# Designing an antibody Fv against DNA polymerase subunit beta

Our target is a bacterial protein annotated as DNA polymerase subunit beta, possibly a single domain of it.

Target sequence: MWKRNGLGEKEMKRQEIIRKILENEKNIRDLGVETLFLFGSAVRGDLLPESDIDILVSFAVPADYRKYINLKFFLEEILDRPVDLVMESALKPRIRKKVESEMIRVA

Starting heavy (HC) and light (LC) chains, each numbered sequentially: VH: EVQLQQSGAELVKPGASVKLSCTASGFDFTKLTMHWVKQRPEKGLEWIGRIAIAVDIIKYDPKFQDKATITADTSSNTAYLQLSSLTSEDTAVYYCAGSQYGYIEYWGQGTTLTVSS VL: DIQMTQSPASLSASVGETVTITCRASGNIKGYLAWYQQKQGKSPQLLVYNANILADGVPSRFSGSGSGTQYSLKINSLQPEDFGSYYCQHYSYRRDTFGGGTKLEIK

This is the structural model for those sequences.
């Protein structure tokens, strides 16, 4: 099989993450999630093996610690990788601009 | 009511293989991760492995990597544990168990496997 | 790969006493730990998940605590129905591990 250039590999990895999240959207919504965004190295295409997948979340009602922890484990299980799950309300103003400039909505 | 119904007791000879089943009802099977757990008499719980059904990701404890094969059939809401090259050390109760978020919420009733010549 | 050391292996106590069972992990498990009770001849049942959250229907005399590598299950004012075996379990996207178990016997 002919190998694609690095851009094709980056796009395929990102699309796989998005597909897995979309295939499990009902479970995610059942945890009270309003929005999920992918950001960081997975979006930029420099995701290293075993590195964290950065995900930004907002909940439909104020965050419940139990729902946050369950969501984090669920995402790690379906993606088979560690997840850095960041609540939108916890984004510091300095970091917010960088995240918002690159993030893509996945749910 | 979520229920995990396991297949009946098995008596098998050394060297044979066996396939144990676990049928889920009362819950969306594809939302489950199905675990298999071994418990020998006078011993504790040993985690064999699991299948995250929605994404078909299977993990094993290294001790069981060459002994156990875990599969699932979404059309029948059934998970399976196949054990090969049976020895007397495989004599145990085997539980299937279901989780959504890592911790096990549902346990089957257990299947007793006896390996005897 | 995480190893779980549960102690004590057995424990004798009287009705009305308070007991504590501990699990120590070989590395930081970030609160991904559950406790199970198994009465003789029965399947295990969930008591505590995510280190400190009681499962539905579990009496408030049970409590879980801990962080990092050290976790405990405390049973206040033991009742006759509390005697049996107890197991901790660490869970992660890589794999799960049970502790060795604690048999709690009536004195």
């Amino acid at each position: 099989m002919w190998k694609r250039n690095g851009l094709g590999e980056k796009e395929m990895k990102r699309q796989e993450i998005i597909r897995k999240i979309l295939e499990n959207e009902k479970n995610i919504r059942d945890l009270g999630v309003e929005t999920l965004f992918l950001f960081g190295s997975a979006v930029r295409g420099d995701l290293l093996p075993e590195s964290d997948i950065d995900i930004l979340v907002s909940f439909a009602v104020p965050a419940d610690y139990r729902k946050y922890i369950n969501l984090k484990f669920f995402l790690e299980e379906i993606l088979d990788r560690p997840v850095d799950l960041v609540m939108e309300s916890a984004l510091k103003p300095r970091i917010r601009k960088k995240v918002e400039s690159e993030m893509i909505r996945v749910a | 009511e979520v229920q995990l119904q396991q297949s009946g007791a098995e008596l098998v000879k050394p060297g044979a293989s066996v396939k144990l089943s676990c049928t889920a009802s009362g819950f969306d099977f594809t939302k489950l991760t199905m675990h298999w757990v071994k418990q020998r008499p006078e011993k504790g719980l040993e985690w064999i492995g699991r299948i995250a059904i929605a994404v078909d990701i299977i993990k094993y404890d290294p001790k069981f990597q060459d002994k156990a094969t875990i599969t699932a059939d979404t059309s029948s809401n059934t998970a399976y544990l196949q054990l090969s090259s049976l020895t007397s050390e495989d004599t145990a109760v085997y539980y299937c168990a279901g989780s959504q978020y890592g911790y096990i919420e549902y346990w089957g009733q257990g299947t007793t496997l006896t390996v005897s010549s | 790969d995480i190893q779980m050391t549960q102690s004590p292996a057995s424990l004798s106590a009287s009705v009305g006493e308070t007991v504590t069972i501990t699990c120590r992990a070989s590395g930081n498990i970030k609160g991904y730990l559950a406790w199970y009770q198994q009465k003789q001849g029965k399947s295990p049942q969930l008591l505590v998940y995510n280190a400190n959250i009681l499962a539905d229907g579990v009496p408030s005399r049970f409590s879980g605590s801990g962080s990092g590598t050290q976790y405990s299950l405390k049973i206040n004012s033991l009742q006759p129905e509390d005697f049996g075996s107890y197991y901790c379990q660490h869970y992660s996207y890589r794999r799960d591990t049970f502790g060795g178990g604690t048999k709690l016997e009536i004195k």

Every structure and binding outcome we discuss is computed rather than measured.

## 1. LC R95L

We begin with LC R95L, which is predicted to bind far less well than our first reference, the starting design. R95, in CDR-L3, has no stable contact with the target, yet with leucine there the binder cannot be placed reliably. Contacts don't explain this, though the arginine may support the loop's shape. We keep R95.

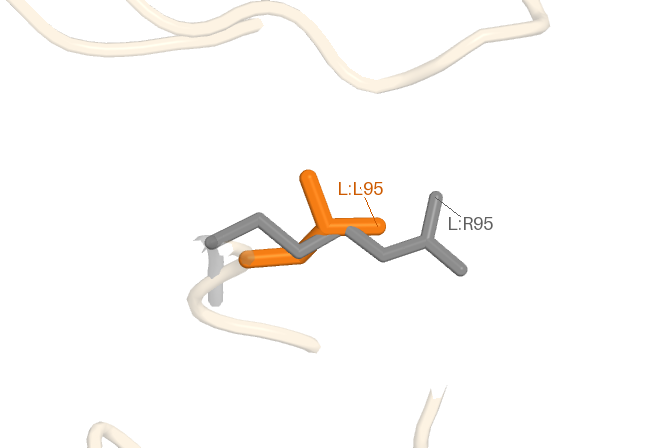
LC R95L is overlaid on the earlier pose, old side chain gray and new orange; target residues, blue elsewhere, are too distant to appear. These views use one predicted model apiece and draw its polar contacts as dashes; the text goes by what most predictions agree on, which may be fewer bonds.

## 2. LC Y93D

We class LC Y93D as strongly affinity-reducing in the prediction. In the reference, this CDR-L3 tyrosine lies against target E76, D80, R81 and P82, where a helix gives way to a loop. With aspartate, no dependable pose emerges. A short, negative side chain probably covers this patch poorly and is repelled by its acidic residues. Y93 stays.

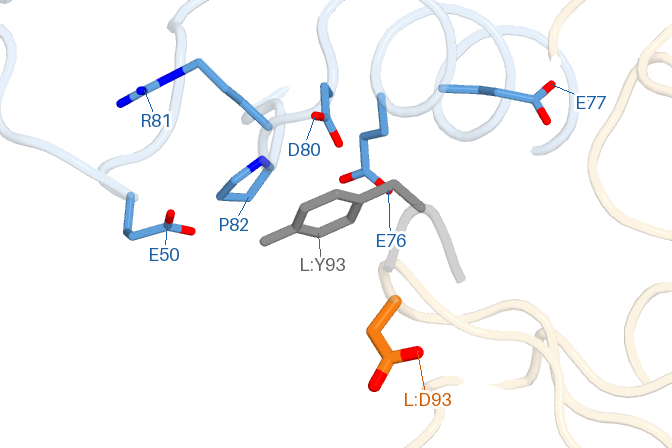
LC Y93D is overlaid on the earlier pose near target E50, E76, E77, D80, R81 and P82.

## 3. HC T33S/A54V/Q100H

The effect of HC T33S/A54V/Q100H is improved predicted engagement of the target. In CDR-H1, S33 gives up the threonine's hydrogen bond to target E77. In CDR-H2, A54 only grazed target N24, whereas V54 rests against N27. In CDR-H3, position 100 trades a faint touch on target F74 and E77 for one on N70, while HC Y101 loses its packing against target L31 and N70.

The valine may fill space better, but we cannot apportion credit among simultaneous replacements. All three enter the new reference.

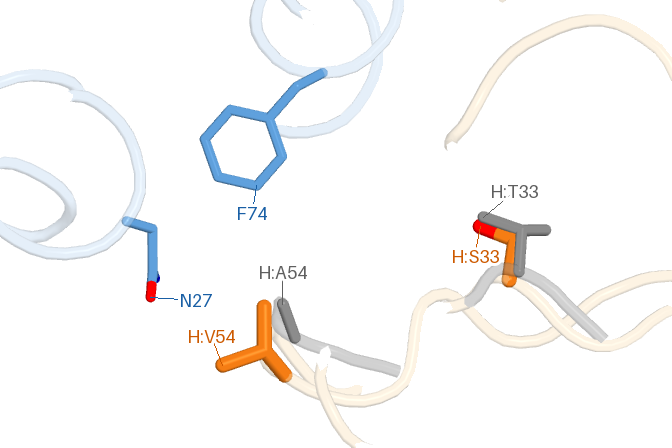
HC A54V and T33S appear near target N27 and F74, with the old binder overlaid on the new pose.

## 4. HC V54L

Introduced into the reference, HC V54L compromises predicted affinity. Leucine meets target N27 just as valine does, but HC K31 stops packing against target D30. The longer side chain may nudge the binder away from that helix without adding anything useful. We retain valine.

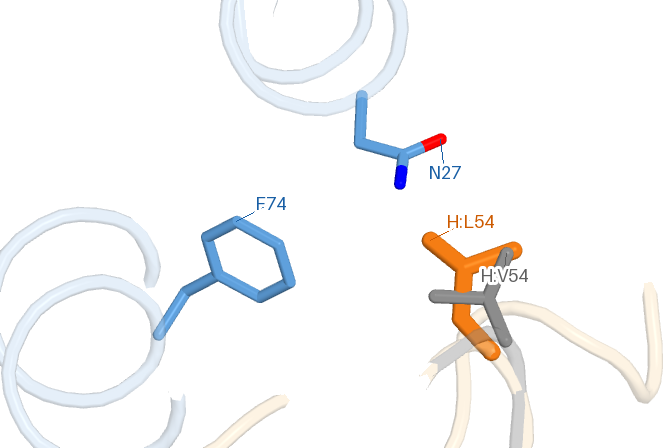
HC V54L is shown with target N27 and F74.

## 5. HC I57N

Now take the variant carrying HC I57N, which underperforms the reference in modelled binding. This CDR-H2 isoleucine leans on target E77. Asparagine keeps that contact and adds a hydrogen bond to it, while HC V55 loses contact with target F74. The new bond may not repay the cost of taking polar groups out of water and loosening nearby hydrophobic packing. I57 remains.

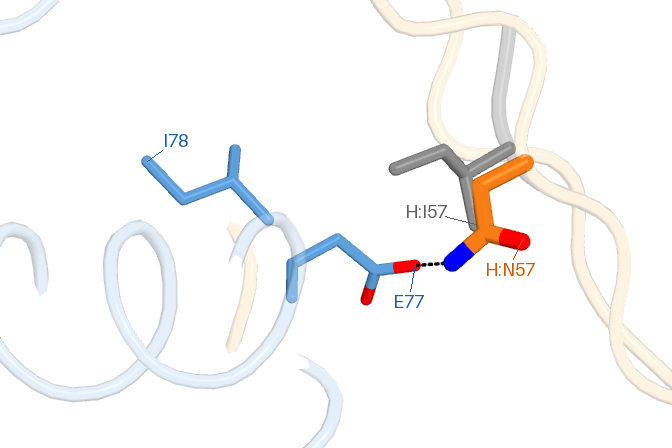
HC I57N is shown with target E77 and I78.

## 6. LC Y32F/N50P/Y93Q

LC Y32F/N50P/Y93Q comes out roughly affinity-neutral in the prediction. In CDR-L1, phenylalanine preserves the tyrosine's packing on target K72 and F73. In CDR-L2, N50 sat against target I69, while proline merely brushes Y65 and I69. Q93 still covers target E76, D80, R81 and P82, but lacks the hydrogen bond that Y93 makes to target E50 in this reference.

Elsewhere, LC A51 gains contact with target Y65, and HC K31 loses its packing on target D30. Gains and losses may cancel, although in this combination position 93 apparently manages without a ring. The reference is unchanged.

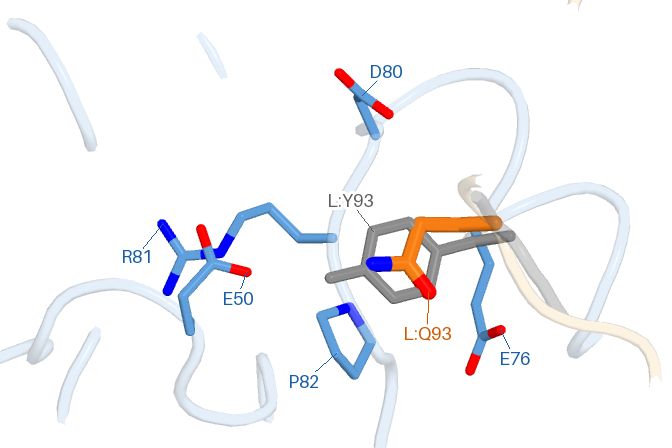
LC Y93Q is shown with target E50, E76, D80, R81 and P82.

## 7. HC Y101W

With HC Y101W, computed engagement falls far below the reference. The CDR-H3 tyrosine packs against target F73 and F74. Tryptophan keeps both and reaches N70 and E77 as well, while HC K31 loses its packing on target D30. Notice that touching more of the target need not help: the larger ring may strain the fit. We keep tyrosine.

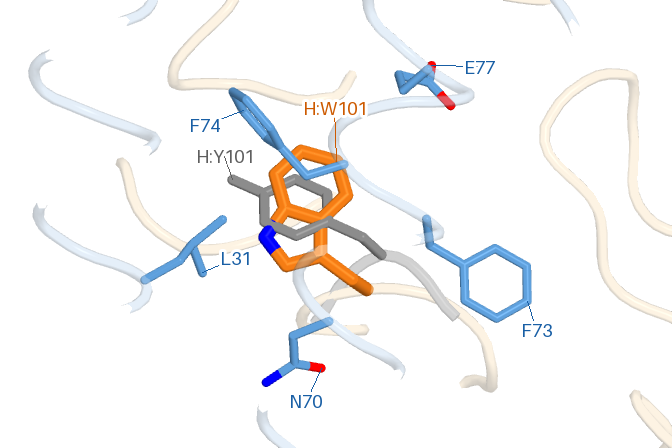
HC Y101W is shown among target L31, N70, F73, F74 and E77.

## 8. HC Y103P

Placed in the binder, HC Y103P improves predicted affinity. The tyrosine hydrogen-bonds to target R66, whereas proline only skims target I69, so direct contacts don't account for the gain. Proline restricts the backbone and may hold CDR-H3 in a suitable shape. This variant becomes the reference.

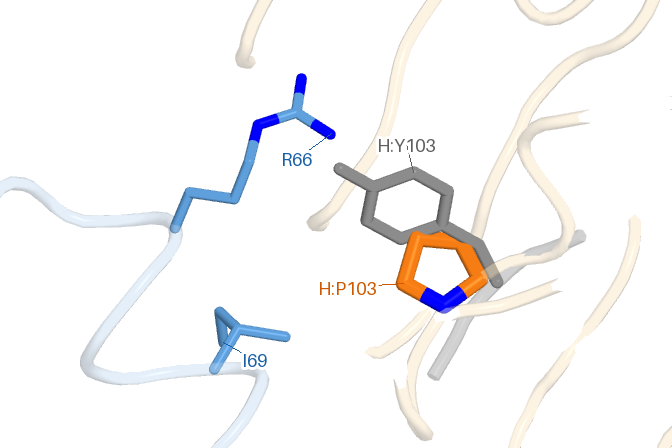
HC Y103P is shown with target R66 and I69.

## 9. HC G102V

Here is the binder carrying HC G102V, which is expected to bind far more weakly than the reference. The CDR-H3 glycine makes only glancing contact with target I69 and F73, and valine presses on F73. Its neighbour HC Y101 leaves target F73 and picks up L31 and N70. HC K31 and V54 also lose their packing on target D30 and N27, respectively.

We might infer that the loop needs glycine's small size or backbone freedom. G102 stays.

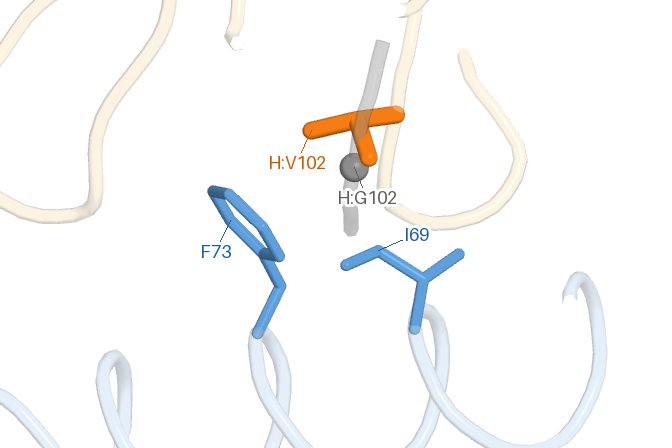
HC G102V is shown with target I69 and F73.

## 10. HC G102V with LC Y91I/Y93W

We class HC G102V with LC Y91I/Y93W as strongly affinity-reducing in the model. This time V102 settles against target I69. In CDR-L3, I91 keeps the tyrosine's contact with target F73, and W93 covers the same target patch as Y93. HC K31 again loses its packing on target D30.

Because G102V already fares badly alone, we can say only that the LC replacements do not rescue it. None is carried forward.

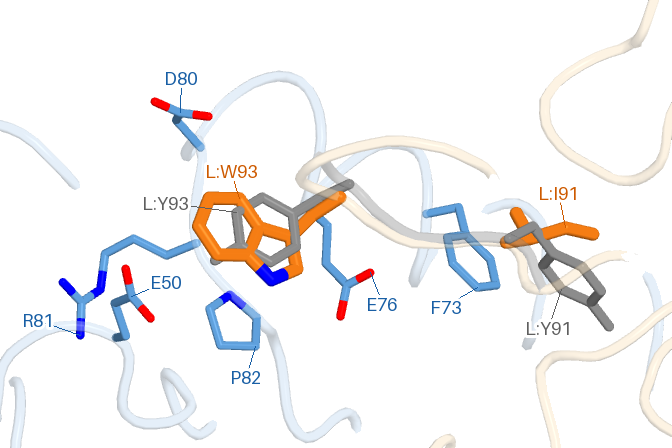
LC Y93W and Y91I are shown with target E50, F73, E76, D80, R81 and P82.

## 11. HC G102R

The effect of HC G102R on predicted engagement is a large reduction. Unlike glycine, arginine packs against target F73 and forms a salt bridge with E77, and HC Y101 gains target L31 and N70. But HC K31 loses both its packing and its salt bridge with target D30, and HC V54 leaves target N27.

Valine and arginine differ greatly in chemistry, so their shared outcome suggests that bulk or lost flexibility is the problem. We stay with glycine.

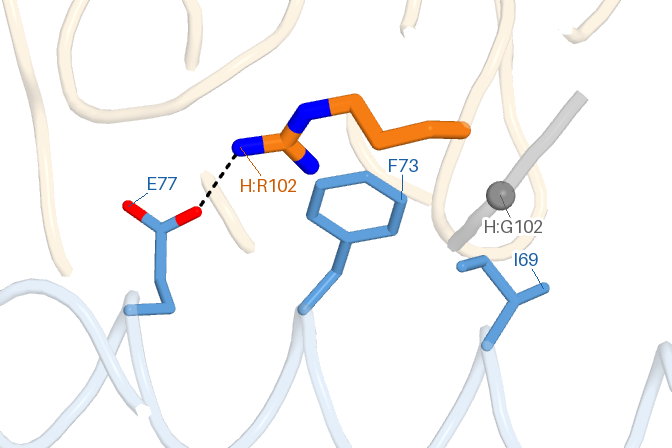
HC G102R is shown with target I69, F73 and E77.

## 12. HC Y101R with LC Y49N/Y93A

Introduced together, HC Y101R and LC Y49N/Y93A severely compromise predicted affinity. They remove the HC ring on target F73 and F74, the LC ring on target E76, D80, R81 and P82, and an LC framework tyrosine that lightly touches target R66. The variant has no reliable pose. Losing so much packing surface is a plausible cause, but we cannot single out one replacement. The reference stands.

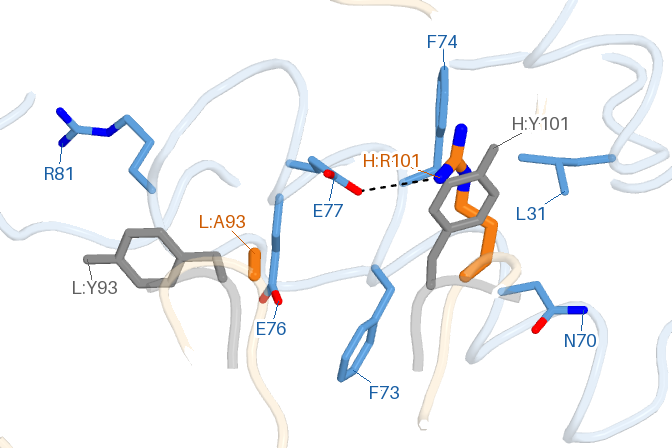
HC Y101R and LC Y93A are shown with target L31, N70, F73, F74, E76, E77 and R81.

## 13. HC R50Q with LC Y49T/S92L

The variant carrying HC R50Q and LC Y49T/S92L falls far short of the reference in modelled binding. HC R50, in CDR-H2, forms a salt bridge with target E77 that neutral glutamine cannot reproduce. LC Y49 and S92, the latter in CDR-L3, only graze target R66 and F73, respectively. Again the binder's placement becomes uncertain. The lost charge is a natural suspect, though it is never tested alone. We adopt none of these.

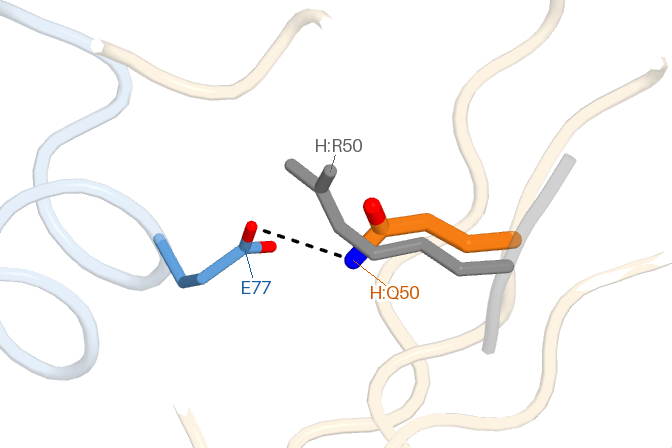
HC R50Q is shown with target E77.

## 14. HC V54Y

HC V54Y registers as strongly affinity-reducing in the prediction. Where valine rests on target N27, tyrosine lies against F74 instead. HC Y101 exchanges target F73 for L31 and N70, and HC K31 loses its packing on target D30. Together with leucine, this suggests that growing beyond valine increasingly disturbs the fit. V54 remains.

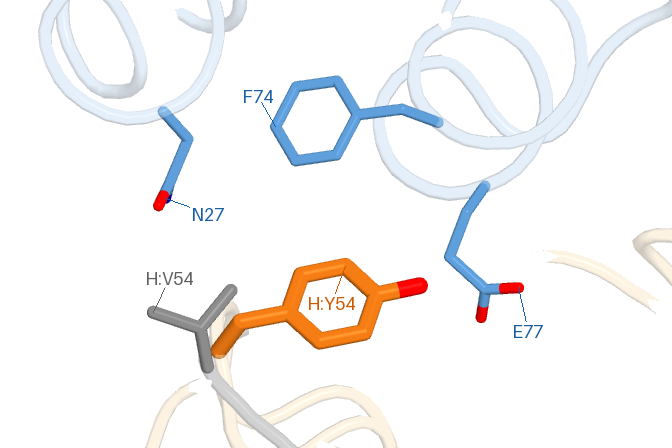
HC V54Y is shown with target N27, F74 and E77.

## 15. HC H100N

With HC H100N, computed engagement is reduced relative to the reference. Histidine and asparagine both make only marginal contact with target N70, but HC K31 loses its packing and salt bridge with target D30. The effect therefore seems indirect, perhaps through how CDR-H3 supports neighbouring CDR-H1. We keep histidine.

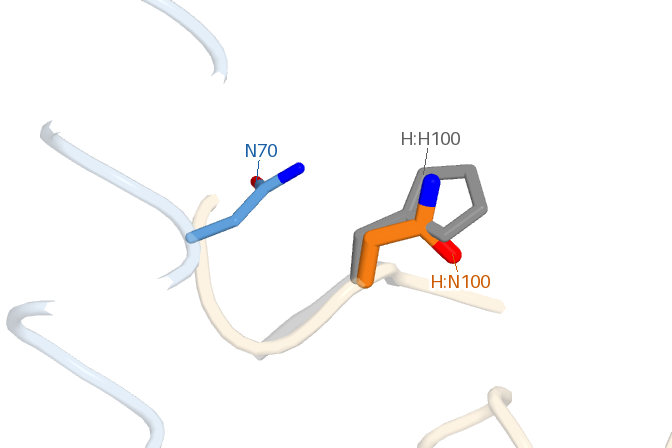
HC H100N is shown with target N70.

## 16. LC Y91R

Introduced into the binder, LC Y91R improves predicted affinity. Both side chains pack against target F73, and arginine's flat, charged tip is chemically suited to an aromatic ring. HC Y101 adds target L31 and N70, and the HC G102 backbone gains a hydrogen bond to N70.

Those Y101 contacts also appear in poorer variants, so they cannot be the whole explanation. The arginine may help CDR-H3 seat against the helix. We carry it forward.

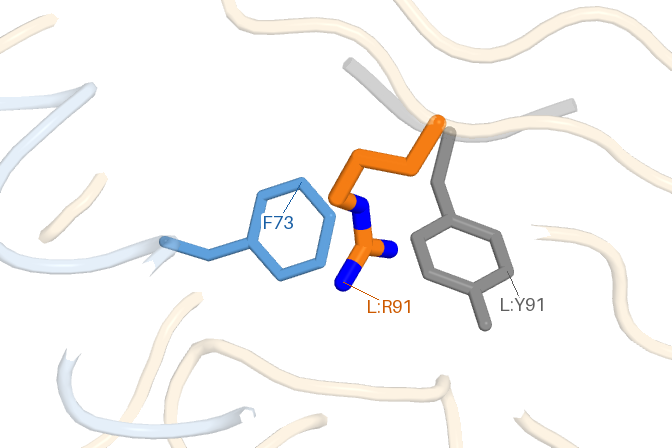
LC Y91R is shown with target F73.

## What this target wants from a binder

Our best design combines HC T33S/A54V/Q100H/Y103P with LC Y91R. It has a confidently modelled interface and is predicted to bind far better than the start.

Final sequences: VH: EVQLQQSGAELVKPGASVKLSCTASGFDFTKLSMHWVKQRPEKGLEWIGRIAIVVDIIKYDPKFQDKATITADTSSNTAYLQLSSLTSEDTAVYYCAGSHYGPIEYWGQGTTLTVSS VL: DIQMTQSPASLSASVGETVTITCRASGNIKGYLAWYQQKQGKSPQLLVYNANILADGVPSRFSGSGSGTQYSLKINSLQPEDFGSYYCQHRSYRRDTFGGGTKLEIK

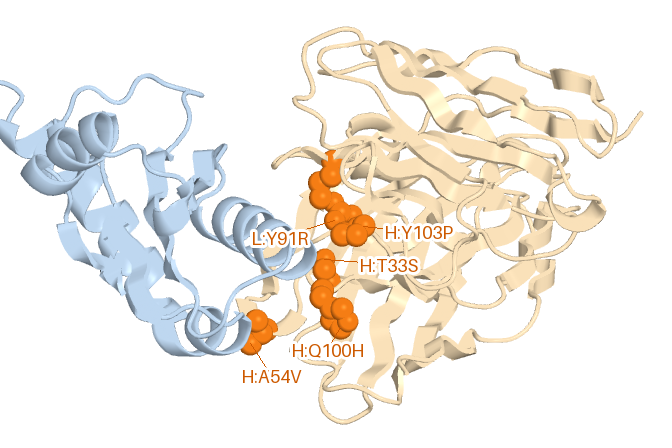
The whole final complex shows the target in pale blue, the binder in pale orange and the changed side chains as orange spheres.

The predictions favor close packing along the target helix that carries I69, F73, F74 and I78. HC Y101 and LC Y32 supply aromatic rings, LC R91 lies against target F73, and HC V55 and I57 add compact hydrophobic side chains. At the helix's end, LC 93 suits tyrosine, with glutamine tolerated in one combination.

Around this core, the model pairs complementary charges. HC R50 and K59 meet target E77, with K59 also reaching D80. HC K31 meets target D30, LC R94 target E50, LC K30 target D52, and HC E105 target R66. Most of these pairs are not tested individually.

The predictions also favor histidine, glycine and proline at HC 100, 102 and 103, and arginine at LC 95, probably for loop shape. They argue against going larger than valine at HC 54, tryptophan at HC 101, asparagine at HC 57 and aspartate at LC 93. For this target, an added contact seems worthwhile only when the surrounding fit survives.